The target, a lipocalin-like domain-containing protein from Cyanobacteriota (possibly just one domain of it): MPIFSQNNPLLGTWKLISITAIFPDGKVDSEAFGSNPIGYITYTIEGKMMVLFSKSDRAPLSGNSASPLTAAIHSVPIEERAEAFSTFNSYAGSYTIDDNKVIHHVEIASIPNRVGKALTRTFTLNQNRVTLKTPPSKSDNIPKIFELTWERVESA

The starting binder, a 119-residue nanobody: EVQLQESGGGLVQAGGSLRLSCAASGRSLSDYAVGWFRQAPGKEREFVAEIRSSGGSTYYADSVKGRFTISRDNAKNTVYLQMNSLKPEDTAVYYCAAREKNSLFYGYWGQGTQVTVSS

A model of the two together, with the target as the first chain:
Amino acid sequence: MPIFSQNNPLLGTWKLISITAIFPDGKVDSEAFGSNPIGYITYTIEGKMMVLFSKSDRAPLSGNSASPLTAAIHSVPIEERAEAFSTFNSYAGSYTIDDNKVIHHVEIASIPNRVGKALTRTFTLNQNRVTLKTPPSKSDNIPKIFELTWERVESA
Amino acid sequence: EVQLQESGGGLVQAGGSLRLSCAASGRSLSDYAVGWFRQAPGKEREFVAEIRSSGGSTYYADSVKGRFTISRDNAKNTVYLQMNSLKPEDTAVYYCAAREKNSLFYGYWGQGTQVTVSS
């Protein structure tokens, strides 16, 4: 019997509800990643996690954009590829839990610099929702905290 | 049962280096993922680094990546944390912890070693 399932309140698949930025002065931006971000986060019994999210109103790429396994993507203008990249985020890896913190051990990521990082999130559970809170960002000129709220997809 | 004992803490000037050791007894660490955590006075315990049991994969908190290196020596049943370019904000009690490879939780903890970085 896997020990992950007995003490794991995060187990399962969750759908993104909101992304909110909180600034040092207490200001709140409820549209930090657009007005209607979409996404999923999954925590598996095997100890793997996967997350992806994007803005909801992403423009289709110009031309006949076939599979990313073909050369056709290279004919899409660079500016369109940059926008598509900047409005979509994904990573996966393993996870551990320490009290009210989940630690994402990143193995693969859309932003390659995240590979090999351990990303700590403070989680708060409320019924079928979980809020994951980042520590203050060191990569911004103005450090801010992001709160991502997720709702369980297949609650028992 | 595995028992863990940290050593190598102390006082060091900013910019300096220290190497922490986590020696295990009772069981071989070869089957455990081993991590380092730290806790400064008045703050919550935070994850620093982990080295996995198989493959030797390592993961680092953003605040230490590029400055700290975790390694293991299974023949000595010991895990190390090499800490370079130390900053005053690295001042904390450092704990090593072990988890079985299929566990989400660190179940075995050392007593901690103090690291103090003076400016």

The site lay mostly on the target's β-strands. The nanobody's CDR3 loop met the stretch from Tyr95 to Ile97 and the nearby loop residues Asn7 and Asn8. CDR2 and the adjoining framework covered target His105, Glu107 and Val115 to Ala118, while charged framework residues paired with target Asp98, Lys101 and Lys117. Residues are numbered sequentially along each chain, not by an antibody scheme.

Every structure and outcome here was computed, and no binding was measured. Each step made one mutation in the incumbent, the best design up to that point.

The first step, Y59H in CDR2, left predicted binding about the same. The binder's Tyr59 had rested against target His105, Glu107 and Gly116. Histidine kept His105 and Gly116, traded Glu107 for Val106 and Lys117, and hydrogen-bonded to the Val106 backbone. One flat ring seemed able to stand in for another, but without an advantage the mutation was not kept.

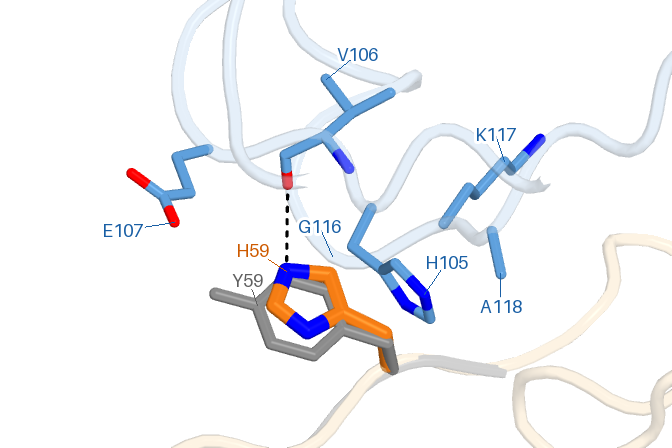
Y59H beside target His105, Val106, Glu107 and Gly116, with the old side chain in gray, the new one in orange and target residues in blue. Here and below, any dashes link polar atoms that lie close in one sampled model; the text counts only contacts that most of the models share.

L104W, in CDR3, was predicted to weaken binding sharply. The binder's Leu104 had nestled against target Phe4, Asn8 and Tyr95, with its backbone hydrogen-bonded to that of Ile97. The tryptophan variant could not be placed reliably on the target, so its contacts are unknown. Its double ring may have been too bulky for a spot where the two backbones came so close.

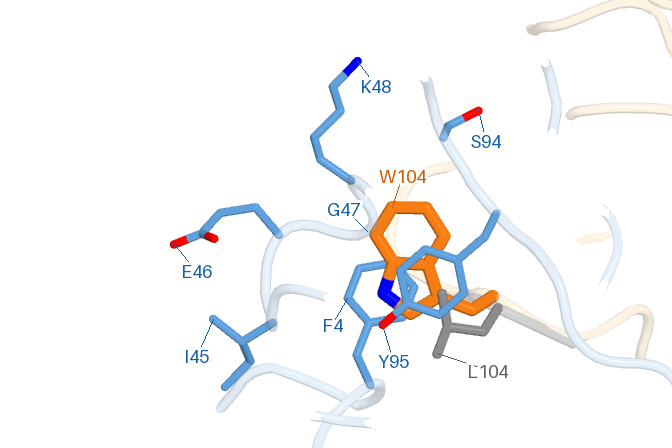
L104W overlaid on the earlier design's pose, near target Phe4, Gly47, Ser94 and Tyr95.

The calculation strongly disfavored R99F, also in CDR3. The binder's Arg99 had lain against target Thr96, and with phenylalanine no trustworthy complex emerged. A rigid, wholly nonpolar ring may be a poor neighbor for threonine's hydroxyl, though that remains a guess.

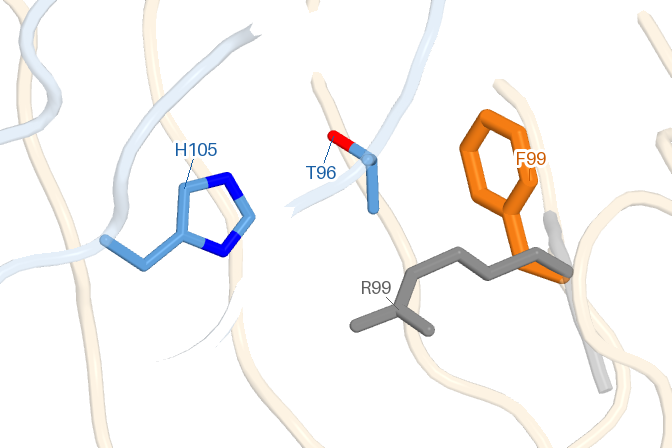
R99F superimposed on the earlier design's pose, with target Thr96 and His105.

With L104V, the modelled interface improved. Valine gave up leucine's contacts with target Phe4 and Asn8, but kept Tyr95 and the backbone hydrogen bond to Ile97, and now sat against Ile97 as well. Next door, the binder's Phe105 picked up Asn8. Valine is compact and favors an extended backbone, which plausibly suited pairing with a target strand. This design became the incumbent.

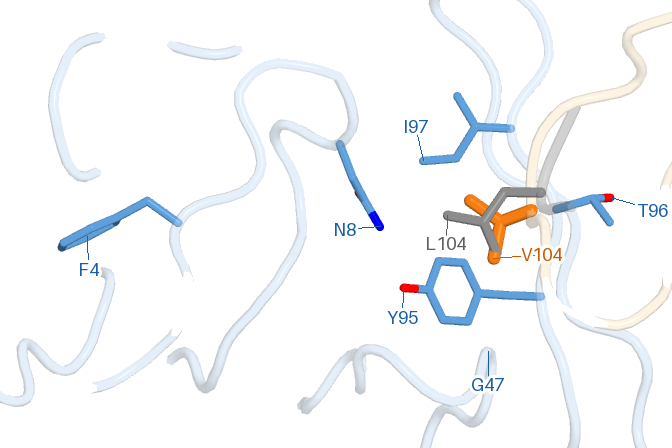
L104V among target Phe4, Asn8, Tyr95 and Ile97.

F105S underperformed in silico. The binder's Phe105 had spanned target Asn8 and Ile97. Serine offered a hydrogen bond to the Ile97 backbone but lost that packing, and the polar contact apparently could not replace a broad hydrophobic surface.

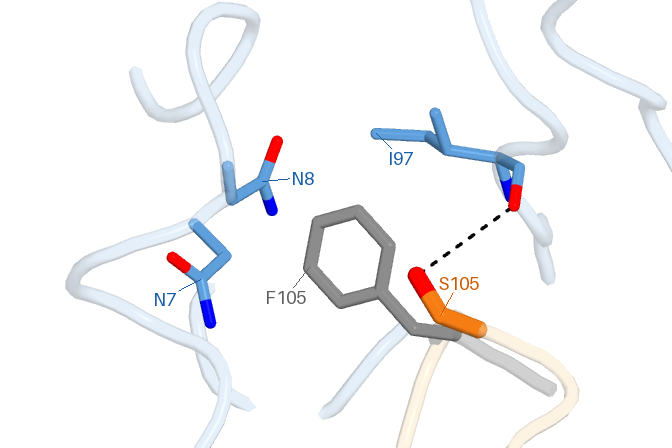
F105S next to target Asn7, Asn8 and Ile97.

Back in CDR2, Y59P was predicted to weaken binding. Of tyrosine's target partners, proline retained only His105. The binder's Phe37 gained contact with target Ile103, but its Glu50 no longer leaned on His105, nor its Lys65 on Lys117. Its Tyr60 also lost the backbone hydrogen bond to target Gly116, suggesting that the change had loosened the surrounding patch.

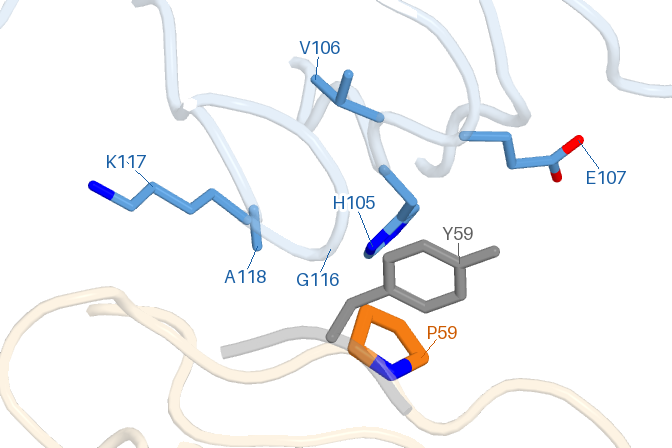
Y59P facing target His105, Glu107 and Gly116.

The modelled interface also deteriorated with Y59Q. Glutamine likewise reached only target His105. The binder's Glu50 lost its packing on that residue, and Tyr60 lost its backbone bonds to both Gly116 and Ala118. New contacts, from binder Phe37 to target Ile103 and from the binder's Tyr106 backbone to Ile97, did not compensate. Since a flexible side chain fared like proline, the missing aromatic ring was a likelier cause than proline's stiffness.

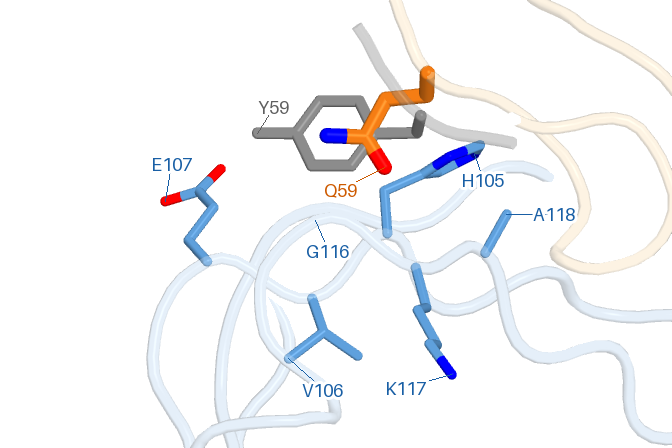
Y59Q with target His105, Glu107, Gly116 and Ala118.

F105G was disfavored by the calculation. Where phenylalanine had covered target Asn8 and Ile97, glycine only grazed Ile97, although the binder's Tyr59 gained contact with target Val106. As with serine, losing the ring's surface was the probable cost.

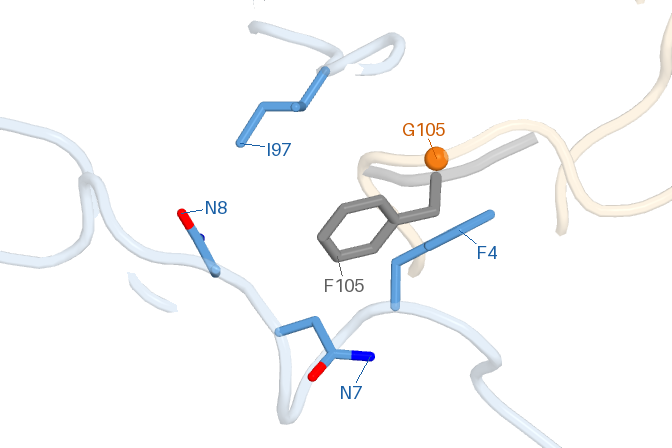
F105G near target Asn7, Asn8 and Ile97.

At the same position, F105D underperformed badly in silico. No dependable binding geometry was found. Aspartate would both remove the ring and bring a negative charge toward the hydrophobic target Ile97, which may be why it fared worse than serine or glycine.

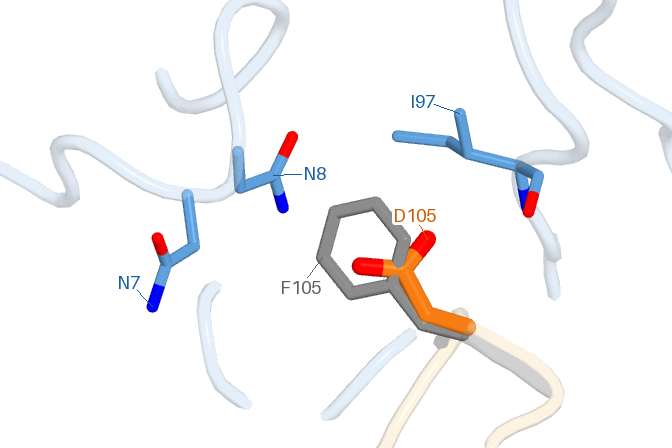
F105D laid over the earlier design's pose, beside target Asn7, Asn8 and Ile97.

R99H was predicted to strengthen binding. Histidine lay against target Thr96 just as arginine had. The differences appeared elsewhere: the binder's Tyr106 gained a hydrogen bond to Thr96, while its Glu44 stopped packing against target Lys101. A compact, polar ring may have let Tyr106 settle in a way that neither the long arginine nor the nonpolar phenylalanine allowed. The incumbent now carried both L104V and R99H.

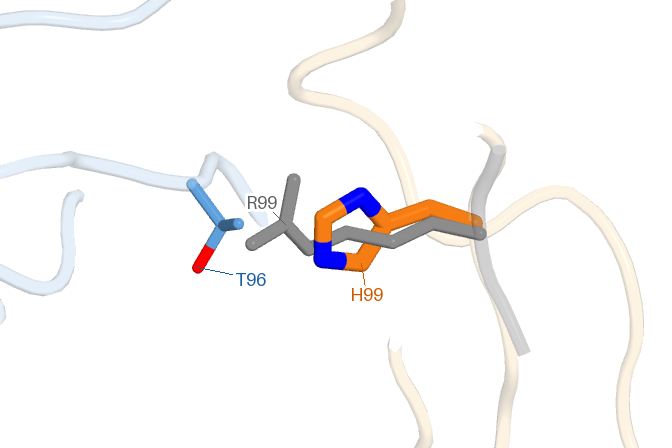
R99H alongside target Thr96.

The modelled interface deteriorated severely with Y106T, in CDR3. The binder's Tyr106 had both pressed against target Thr96 and hydrogen-bonded to it, and the variant yielded no credible complex. Threonine also has a hydroxyl, but it probably lacked the reach and the flat surface to do the same job.

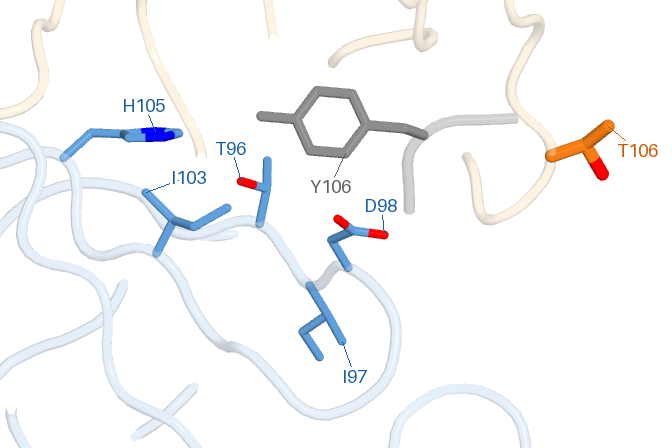
Y106T placed on the earlier design's pose, with target Thr96, Ile97 and Asp98.

Y59L was strongly disfavored by the calculation. Leucine touched target His105, Gly116, Lys117 and Ala118, but not Glu107. Binder Glu44 regained its packing on target Lys101, and the binder's Tyr106 made a backbone bond to Ile97 while losing its hydrogen bond to Thr96. Binder Lys65 came away from Lys117, and the Tyr60 backbone bond to Gly116 vanished, as it had with proline and glutamine. Hydrophobicity alone seemed insufficient here, though the contacts do not clearly explain the size of the drop.

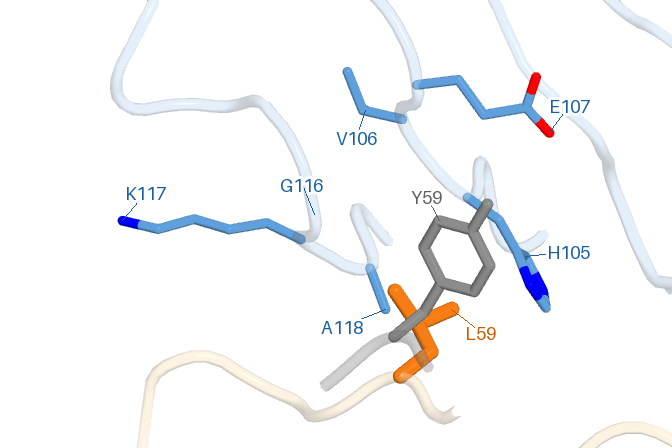
Y59L against target His105, Gly116, Lys117 and Ala118.

Y59H, tried again on the current incumbent, once more made no real difference in silico. Histidine again contacted target His105, Val106, Gly116 and Lys117 and bonded to the Val106 backbone, leaving the binder's Tyr60 pairing intact. That it could give up Glu107 without penalty suggested that the ring mattered more than that particular contact. Tyrosine stayed.

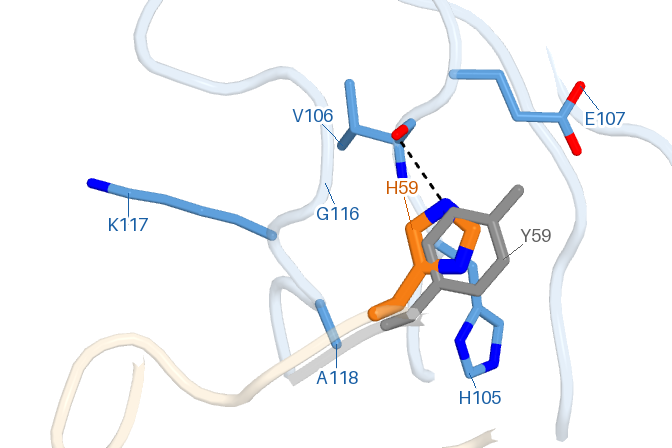
Y59H with target His105, Val106, Gly116 and Lys117.

Y106R was predicted to weaken binding greatly. The placement of this variant was too uncertain to read contacts from. Arginine has length and can donate hydrogen bonds, so its result, together with threonine's, implied that target Thr96 was best served by tyrosine's rigid ring and hydroxyl.

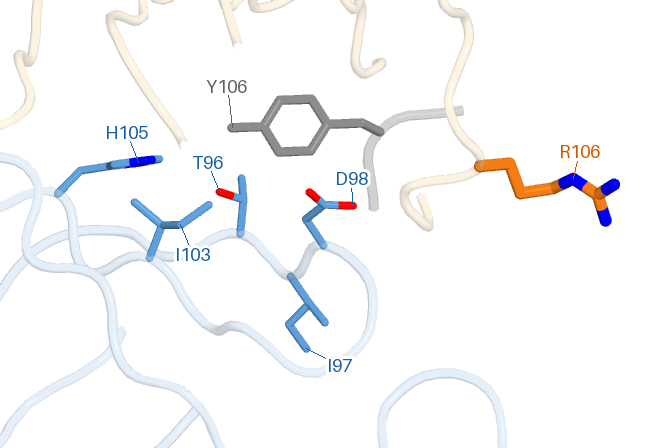
Y106R overlaid on the earlier design's pose, near target Thr96, Asp98 and Ile103.

T58I, in CDR2, left the modelled interface essentially unchanged in quality. Threonine and isoleucine each only brushed target Gly116. The binder's Tyr59 gained a hydrogen bond to target Glu107, and its Glu44 regained packing on Lys101, to no net benefit. Position 58 appeared peripheral, and the mutation was not carried forward.

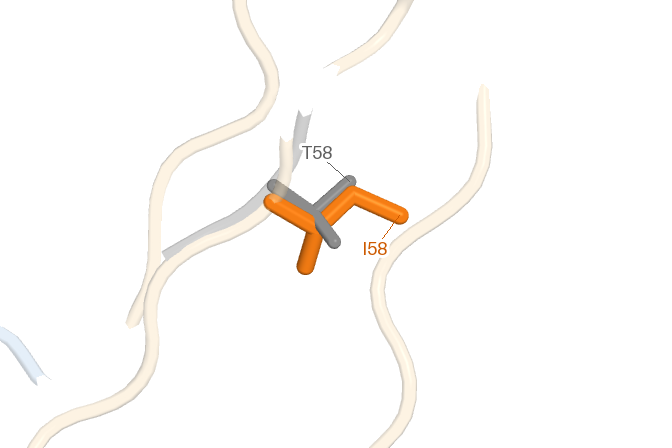
T58I, with no target residue close enough to be drawn.

The best design overall carried R99H and L104V. It outperformed the starting nanobody in silico by a wide margin, and its interface was modelled with confidence.

Its sequence: EVQLQESGGGLVQAGGSLRLSCAASGRSLSDYAVGWFRQAPGKEREFVAEIRSSGGSTYYADSVKGRFTISRDNAKNTVYLQMNSLKPEDTAVYYCAAHEKNSVFYGYWGQGTQVTVSS

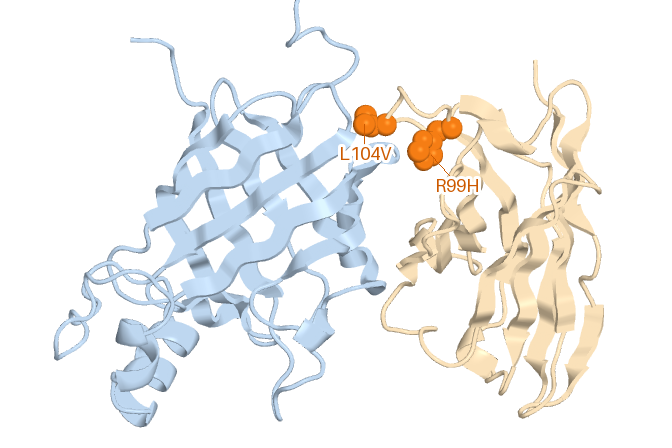
The whole final complex, with the target in pale blue, the binder in pale orange and the side chains changed by R99H and L104V as orange spheres.

For this target, the predictions favor a CDR3 fitted closely to the strand from Tyr95 to Ile97. That means a compact hydrophobic residue such as valine at binder position 104, backbone-paired with target Ile97, and a phenylalanine at 105 covering Ile97 and the Asn7–Asn8 loop. Target Thr96 is best met by histidine at binder position 99 and tyrosine at 106.

In CDR2, they favor a flat ring, tyrosine or histidine, at position 59 over target His105 and Gly116, with the binder's Tyr60 backbone bonded to Gly116 and Ala118. The framework was never mutated, but the final model retained salt bridges from binder Glu44, Arg45 and Asp62 to target Lys101, Asp98 and Lys117, respectively, along with binder Phe47 against target Ile103 and Ala118.

The changes to avoid, by these calculations, are a bulky tryptophan at 104, phenylalanine at 99, and replacing the aromatic residue at 59, 105 or 106 with a non-aromatic one.